# Side-chain substitutions in a minibinder for a Natronomonas DUF7124 protein

Target, a DUF7124 domain-containing protein from Natronomonas: MTDDAERITLAFELAALERLADPAGVIRDTMGWTSHLGIISDEPTHLVRKRARDYGFNPDFLPGPRSRHESLPKVKGQPEHDADRYILVAAHDDIEDAAERHGWEYRPVAEAAETAGWVLATETDDDEEHTGWP

Starting binder, 70 residues: NELRERRRRAMRREAIRLYRRLRRHGRLTPRERRRLARAARYFRGEASRSSDSFFMFLFLLRLARRLANQ

Structure prediction before any mutation:
């Protein structure tokens, strides 16, 4: 039995990455512990690819000509993205129903950031406490 | 099942306590460092079952890296 505890395909909405103070650092944190890491967006693919380059990474998948809603089943249907779990970190809640329909665990970026200790770009306070931890 | 959730909550409380001690004192004892590593391994093993466990693992790993740099 191979060690595949990190057999996870992780998708970020581009907008979710834009909500983070250090998207490149977040990508580094997640890249080492996921099998596949990519971006979904309704933005044109060339713009998304440019942003990925700005963050210093080569995504395993990009939206191509597809919307966010279309990307979810497409990524999951491709064998090169096979995983035990499919996680979507998102900025918008309009994708939640689609994510659930296609077997993606929907996580708002604020909630993921709170748990993972990622700093949001809109935070102006130097609040180091994680009081939202249960 | 219920036992798994109880264990998960206990491990989460342990992780939060260790984090608060690190914040307050700037360091952990060797025993506390071992308990942090145990918590990280626990959540790594649970990452295939929930995204919350995966994110918790990432957090604990970053804490461990911070300690290794001291």
């Amino acid at each position: 039995m191979t060690d595949d505890a990190e057999r996870i395909t992780l998708a970020f909405e581009l907008a979710a990455l834009e909500r983070l103070a250090d998207p490149a650092g977040v990508i580094r944190d997640t890249m080492g512990w996921t099998s596949h890491l990519g971006i979904i967006s309704d933005e044109p693919t060339h713009l998304v690819r440019k942003r990925a380059r700005d963050y210093g990474f080569n995504p395993d998948f990009l939206p191509g000509p597809r919307s966010r809603h279309e990307s979810l089943p497409k990524v999951k249907g491709q064998p090169e993205h096979d995983a035990d779990r499919y996680i979507l970190v998102a900025a918008h809640d309009d994708i939640e129903d689609a994510a659930e329909r296609h077997g993606w665990e929907y996580r708002p970026v604020a909630e993921a950031a709170e748990t993972a200790g990622w700093v949001l770009a809109t935070e102006t306070d130097d609040d180091e406490e994680h009081t939202g931890w249960p | 099942n219920e036992l798994r959730e109880r264990r998960r909550r206990a491990m989460r409380r342990e992780a939060i306590r260790l984090y608060r001690r690190l914040r307050r004192h700037g360091r952990l004892t060797p025993r506390e460092r071992r308990r942090l590593a145990r918590a990280a391994r626990y959540f790594r093993g649970e990452a295939s079952r929930s995204s919350d466990s995966f994110f918790m693992f990432l957090f604990l790993l970053r804490l461990a890296r911070r300690l290794a740099n001291q």

The target site combined nonpolar residues (Ile8, Trp33, Ile87, Ala112, Ala116 and Trp118) with charged ones (Asp29, Arg85, Glu105, Arg107 and Glu114) and a terminal loop bearing Trp133. The starting binder laid its third helix across this surface. Its first helix reached target Trp133, and its second met target Asp3, Trp33 and Arg85.

Nothing was measured at the bench; all structures and effects on binding were predicted by a model. Each design was made from, and compared with, the best design so far, called the incumbent.

## Design 1: F54L

Binder Phe54, in the third helix, packed against target Ile8, Trp33 and Thr34. It was replaced by leucine.

The predicted effect was strongly negative, and the starting binder remained the incumbent. The variant could not be placed reliably on the target. Leucine is smaller and lacks a flat ring, so this version of the binder may have depended on the broader aromatic contact.

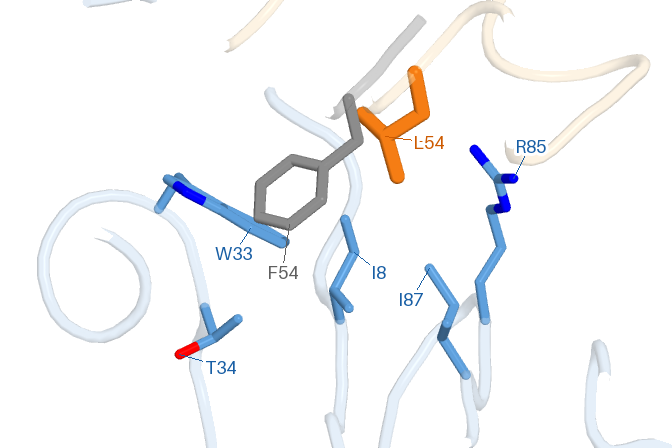
F54L, with the old side chain in gray, the new one in orange, and target Ile8, Trp33, Thr34, Arg85 and Ile87 in blue. Here and below, any dashes link polar atoms that lie close in one sampled model; a bond that most other predictions lack is treated as absent in the text.

## Design 2: T29S, F54L, F55L

F54L was combined with T29S and F55L. Binder Thr29 lay in a loop without lasting target contact, whereas Phe55 nestled among target Val89, Arg107, Ala112, Thr115, Ala116 and Trp118.

Again the predicted effect was strongly negative, and nothing was kept. No dependable binding arrangement emerged. Losing adjacent rings may have removed too much packing, although the substitutions could not be judged separately.

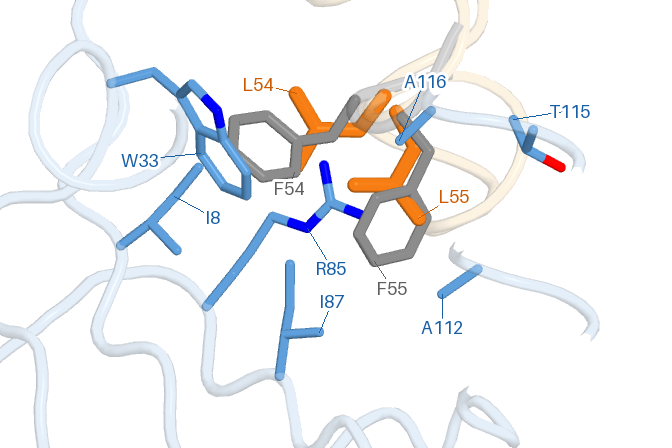
F55L and F54L beside target Ile8, Trp33, Ala112, Thr115 and Ala116.

## Design 3: R49P, S51T, F54L

Here R49P and S51T accompanied F54L. Binder Arg49, ending the second helix, grazed target Arg85. Binder Ser51, starting the third, rested on target Ile87 and Arg107 and hydrogen-bonded to Glu105 and Arg107.

The design was discarded for a strongly negative predicted effect. Its position on the target was uncertain, as with F54L alone, so it revealed little about the other substitutions.

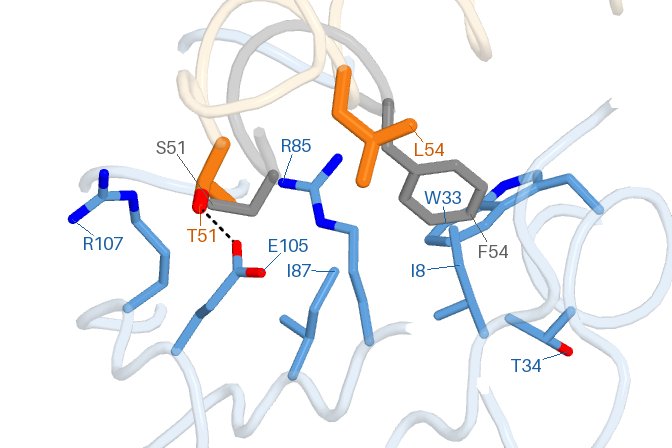
S51T and F54L near target Ile8, Trp33, Ile87, Glu105 and Arg107.

## Design 4: F54L, F55L, F59M

Three third-helix phenylalanines were replaced through F54L, F55L and F59M. Binder Phe59 had lain against target Ala116, Gly117 and Trp133.

The predicted effect was negative, and the incumbent stood. Binder Leu54 touched target Ile8 and Trp33, Leu55 touched target Trp33, Ala112, Thr115 and Ala116, and Met59 touched target Ala116 and Trp133. The replacements covered less of the site, perhaps explaining the decline. The contacts did not show why it was milder than with F54L alone.

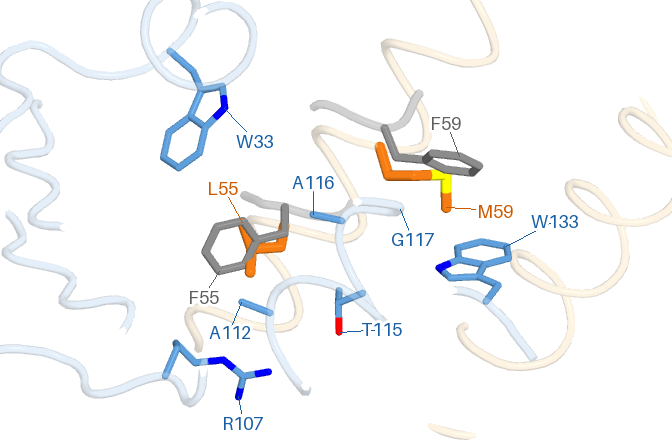
F55L and F59M with target Trp33, Ala112, Thr115, Ala116 and Trp133.

## Design 5: F59I

Isoleucine replaced binder Phe59, whose ring spanned target Ala116, Gly117 and Trp133.

This had a strongly negative predicted effect and was not retained. No reliable complex was obtained. Isoleucine branches next to the backbone, which may have made it too short and rigid for this helical position.

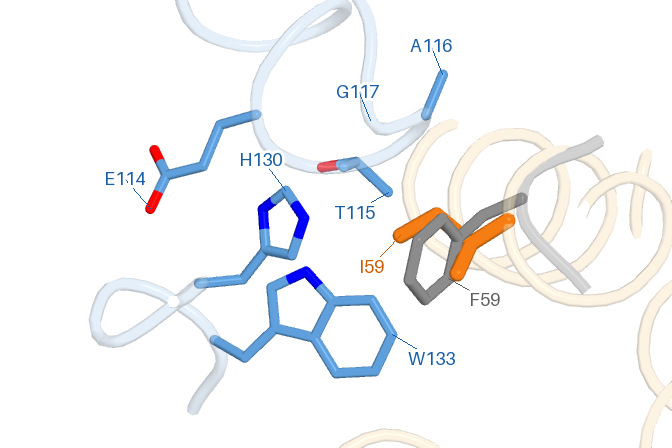
F59I overlaid on the incumbent's pose, near target Ala116, Gly117 and Trp133.

## Design 6: A47Q, R49K, F54L

F54L was joined by A47Q and R49K, at second-helix positions that only brushed target Arg85.

The predicted effect was about neutral, leaving the incumbent in place. The binder shifted: Gln47 and Lys49 made no lasting contact, Leu54 kept only target Ile8, and binder Arg7 met target Ala5 and Glu6, close to the like-charged target Arg7. The new placement may have offset the missing ring.

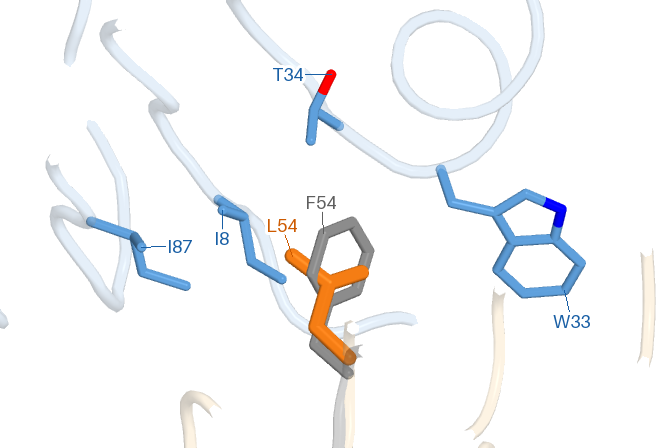
F54L among target Ile8, Trp33, Thr34 and Ile87.

## Design 7: I16K, S51T, F55L

This design combined I16K, S51T and F55L. Binder Ile16, in the first helix, had touched target Trp133, Ser51 had bonded to target Glu105 and Arg107, and Phe55 had covered the patch around target Ala112.

The predicted effect was positive, and all three substitutions entered the incumbent. Binder Lys16 hydrogen-bonded to the backbone of target Glu114 and Thr115. Thr51 kept a bond to target Glu105, and Leu55 retained target Ala112, Thr115, Ala116 and Trp118. Binder Arg65 also gained a salt bridge to target Asp29. Lysine suits the exposed carbonyls at a helix end and may have helped, but its contribution was not isolated.

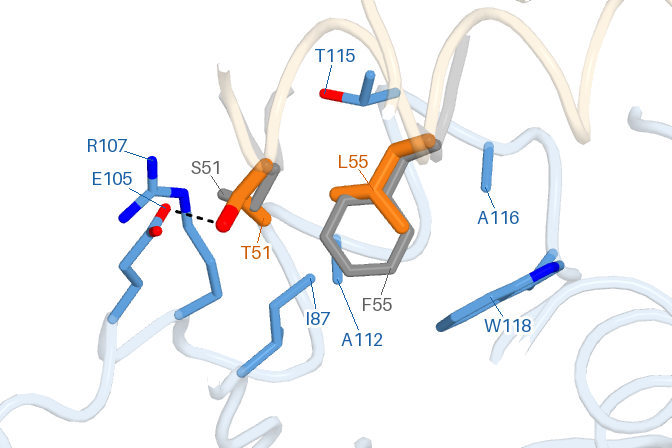
F55L and S51T with target Glu105, Arg107, Ala112, Ala116 and Trp118.

## Design 8: F59M

Binder Phe59, which now packed only against target Ala116, was changed to methionine.

With a positive predicted effect, this design became the incumbent. Met59 preserved that contact, while binder Leu22 and Leu63 gained packing against target Trp133. The flexible, unbranched side chain may have let the tryptophan settle against these leucines.

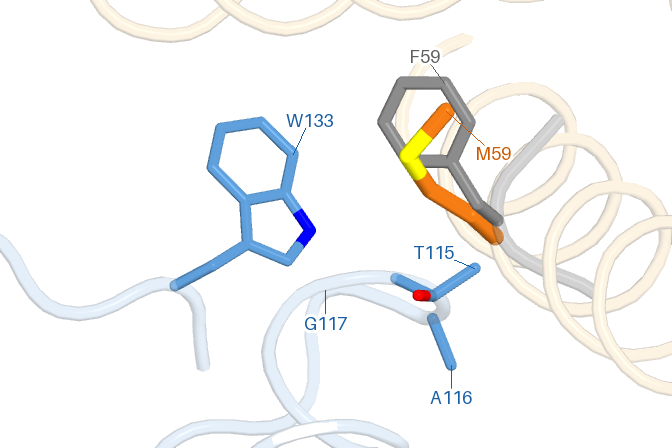
F59M beside target Thr115, Ala116, Gly117 and Trp133.

## Design 9: R49P

Proline replaced binder Arg49, whose backbone now hydrogen-bonded to target Arg85.

The predicted effect was strongly negative, so arginine stayed. Pro49 only skimmed target Arg85. Although binder Thr51 gained a bond to that residue, binder Arg12 and Lys16 lost theirs to target Thr115, and Leu22 left target Trp133. Proline's constrained backbone probably disturbed the turn between helices and, through it, the wider interface.

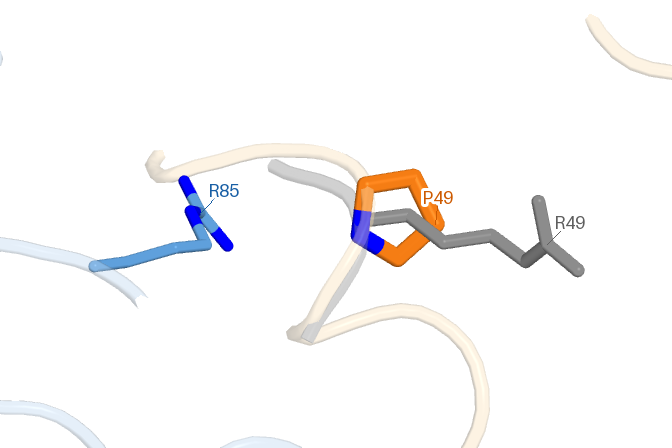
R49P next to target Arg85.

## Design 10: L58I, R62W, R66K

The third helix received L58I, R62W and R66K. Binder Leu58 had rested on target Trp33, and Arg66 on target Trp133 and Pro134. Arg62 had formed a salt bridge with target Asp29, touched target Trp133 and bonded to the backbone of target Pro134.

A strongly negative predicted effect ruled the set out, and the model found no convincing placement. Tryptophan cannot supply arginine's salt bridge, a plausible cause, though the other substitutions may have contributed.

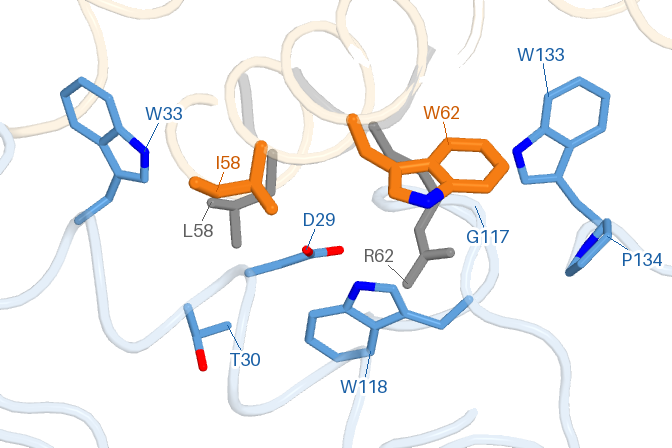
R62W and L58I overlaid on the incumbent's pose, with target Asp29, Trp33, Trp133 and Pro134.

## Design 11: R44K, S50A, R62Q

R44K, S50A and R62Q were made together. Binder Arg44, in the second helix, had paired with target Asp3 and leaned on Trp33. The binder's loop residue Ser50 had grazed target Arg85, and its Arg62 had paired with target Asp29.

The predicted effect was negative, and none was kept. Lys44 still touched target Trp33, Ala50 remained marginal, and Gln62 bonded to the backbone of target Ala116. Both salt bridges vanished, which may have outweighed a new one between binder Asp52 and target Arg107.

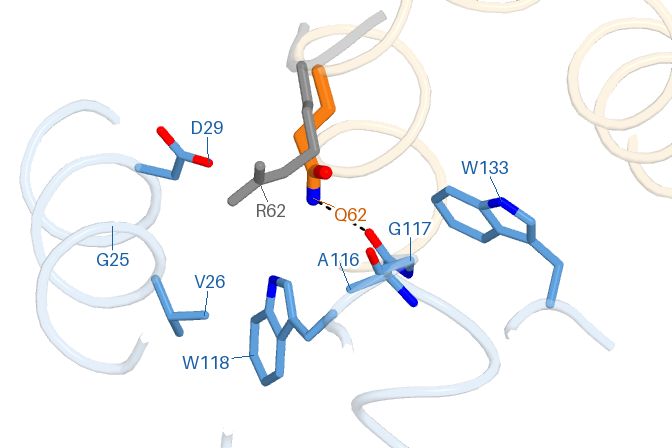
R62Q near target Asp29, Ala116, Gly117 and Trp133.

## Design 12: Y19M, R44N, R49T

The substitutions were Y19M, R44N and R49T. Binder Tyr19, in the first helix, had lightly touched target Gly117 and Trp133. Arg44 had engaged target Asp3 and Trp33, and the Arg49 backbone target Arg85.

The incumbent was retained, since the predicted effect was strongly negative. Met19 packed against target Trp133, but Asn44 lost the salt bridge and most of its packing, and Thr49 lost the backbone bond. Asparagine and threonine also favor helices less than arginine does, so the second helix may have suffered.

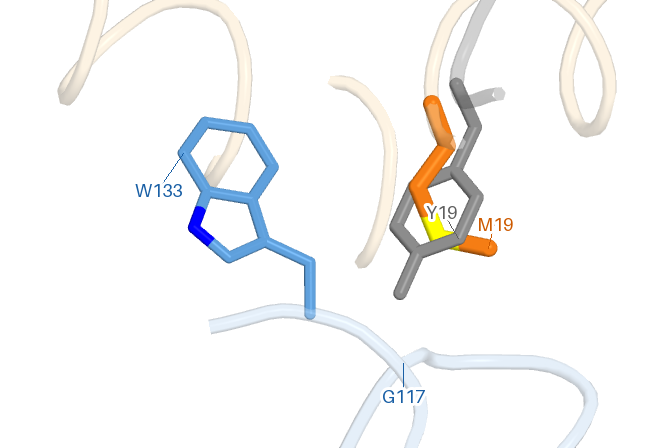
Y19M beside target Gly117 and Trp133.

## Design 13: F54L

F54L was now made in the incumbent carrying Lys16, Thr51, Leu55 and Met59. Binder Phe54 still contacted target Ile8, Trp33 and Thr34.

This time the predicted effect was positive, and leucine was carried forward. Leu54 packed only against target Ile8, but the backbones of binder Ala47 and Ser50 gained bonds to target Arg85, and binder Asp52 bonded to target Thr115. The smaller residue may have allowed a reseating that the earlier substitutions could support. Set beside Design 1, this showed how much a substitution could depend on its background.

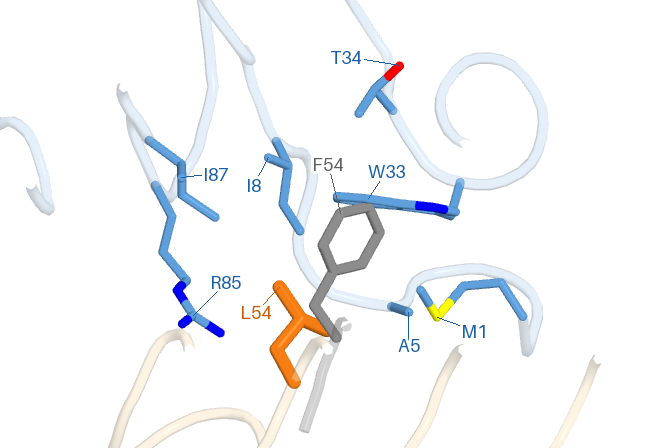
F54L with target Ile8, Trp33, Thr34, Arg85 and Ile87.

## Design 14: R12M

Binder Arg12, in the first helix, formed a salt bridge with target Glu114 and a hydrogen bond with target Thr115. Methionine took its place.

The predicted effect was negative, and arginine was retained. Met12 scarcely reached target Thr115, and binder Lys16 lost its bond to the backbone of target Glu114. A long side chain without charge or hydrogen-bond donors was apparently insufficient.

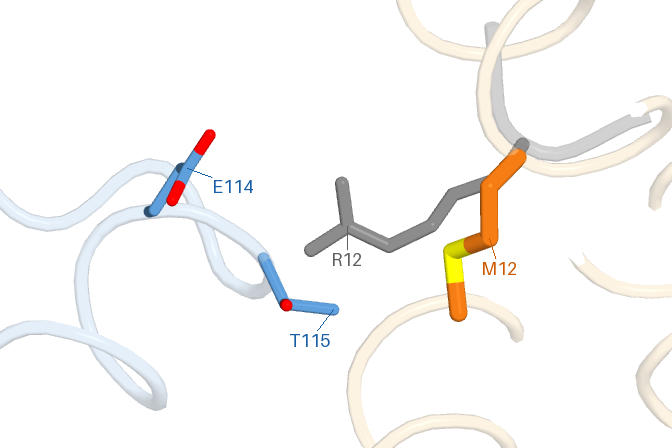
R12M facing target Glu114 and Thr115.

## Design 15: E2R, M11V, L58A

E2R and M11V altered first-helix residues with no persistent target contact. L58A shortened a side chain that lay against target Met1 and Trp33.

Together they had a positive predicted effect and formed the new incumbent. Binder Arg2 and Val11 stayed off the interface, while Ala58 still touched target Trp33. Binder Lys16 regained its bond to the backbone of target Thr115, and binder Arg23 met target Trp133. Small, helix-favoring alanine may have eased the fit, but the credit could not be divided.

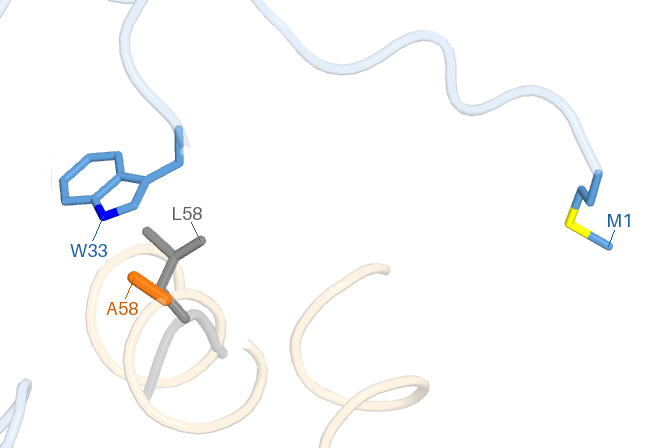
L58A beside target Met1 and Trp33.

## Design 16: R12S

Serine replaced binder Arg12, which still engaged target Glu114 and Thr115.

The substitution was dropped after a negative predicted effect. Ser12 made no stable contact, and a new salt bridge from binder Asp52 to target Arg107 did not make up the difference. Together with R12M, this suggested that the position needed both reach and positive charge.

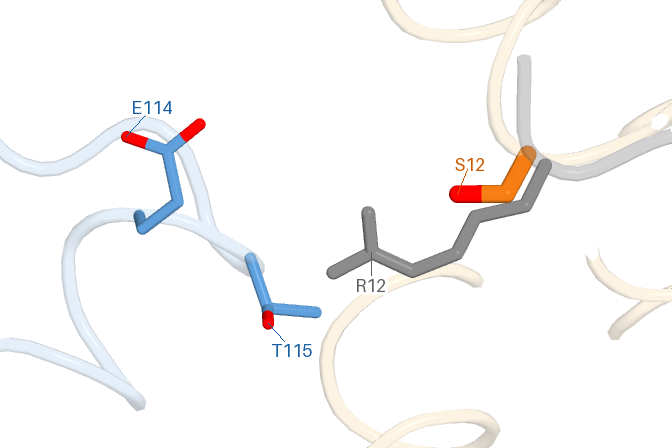
R12S opposite target Glu114 and Thr115.

## Design 17: L55M

Binder Leu55, seated against target Trp33, Ala112, Thr115 and Ala116, was exchanged for methionine.

The predicted effect was essentially neutral, and leucine stayed. Met55 traded target Ala116 for Trp118 and kept the other contacts. This patch seemed to accept either medium-sized nonpolar side chain.

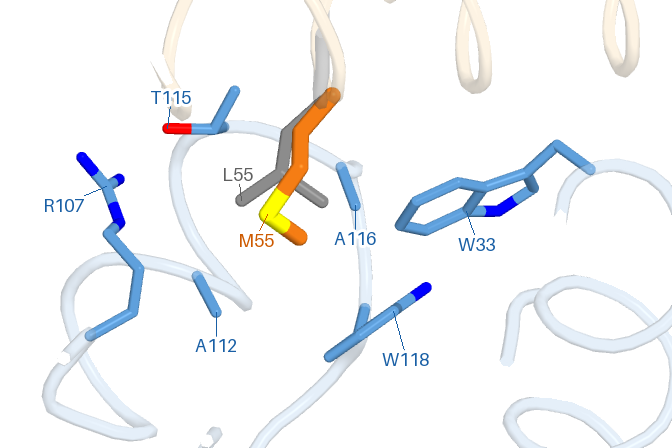
L55M among target Trp33, Ala112, Thr115, Ala116 and Trp118.

## Design 18: R23Y, R44Q, L55M

R23Y and R44Q accompanied L55M. Binder Arg23, in the first helix, had packed against target Trp133, while Arg44 by now only brushed target Asp3.

The predicted effect was negative, and the incumbent held. Tyr23 touched target His130 instead of Trp133, Gln44 grazed target Thr2, and Met55 packed as before. Since L55M alone was neutral, the cost probably came from removing one or both arginines.

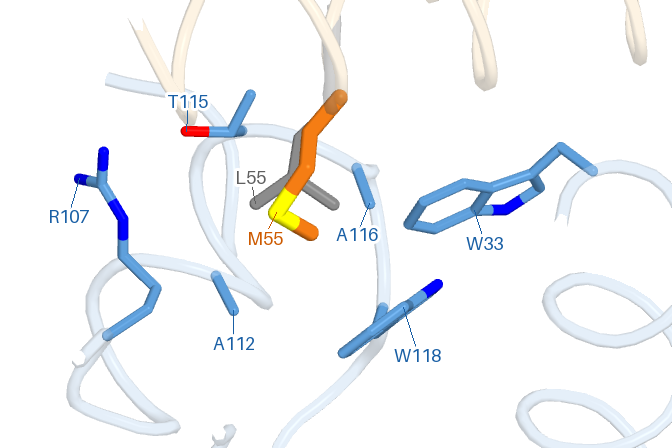
L55M with target Trp33, Arg107, Ala112, Thr115 and Trp118.

## What the predictions favored

Design 15 was the best overall, with a strongly positive predicted effect relative to the start. It carried E2R, M11V, I16K, S51T, F54L, F55L, L58A and F59M.

Final binder: NRLRERRRRAVRREAKRLYRRLRRHGRLTPRERRRLARAARYFRGEASRSTDSLLMFAMLLRLARRLANQ

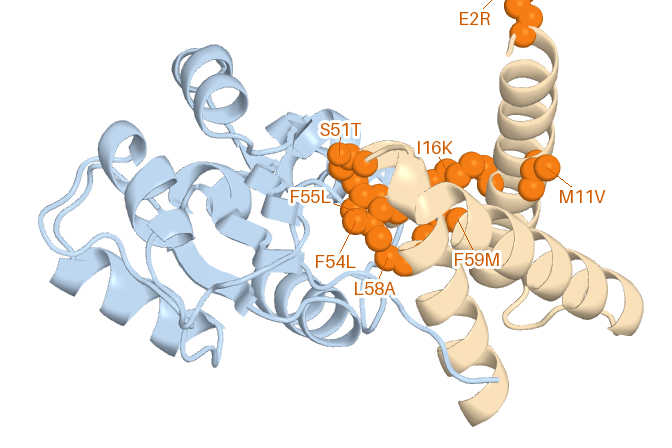
The final complex, with the target in pale blue, the binder in pale orange, and side chains that differ from the start as orange spheres.

The predictions favored a third helix with modest nonpolar side chains: Leu54 against target Ile8 and Trp33, leucine or methionine at 55 against target Ala112 and Thr115, Ala58 against target Trp33, and Met59 against target Ala116. Leucine at 54 helped only after other positions had changed.

Around this core, the favored binder used long, positively charged residues. Arg12 and Lys16 engaged target Glu114 and Thr115, while Arg62 and Arg65 paired with target Asp29. Binder Thr51 and Asp52 hydrogen-bonded to target Glu105 and Thr115, respectively, and the backbone at binder positions 47 and 50 held target Arg85. Binder Tyr19, Leu22, Arg23, Leu63 and Arg66 gathered around target Trp133.

The predictions disfavored proline at binder position 49, isoleucine at 59 in the starting background, and methionine or serine at 12. Designs replacing binder Arg23, Arg44, Arg62 or Arg66 also fared worse, although those substitutions were examined only in combinations.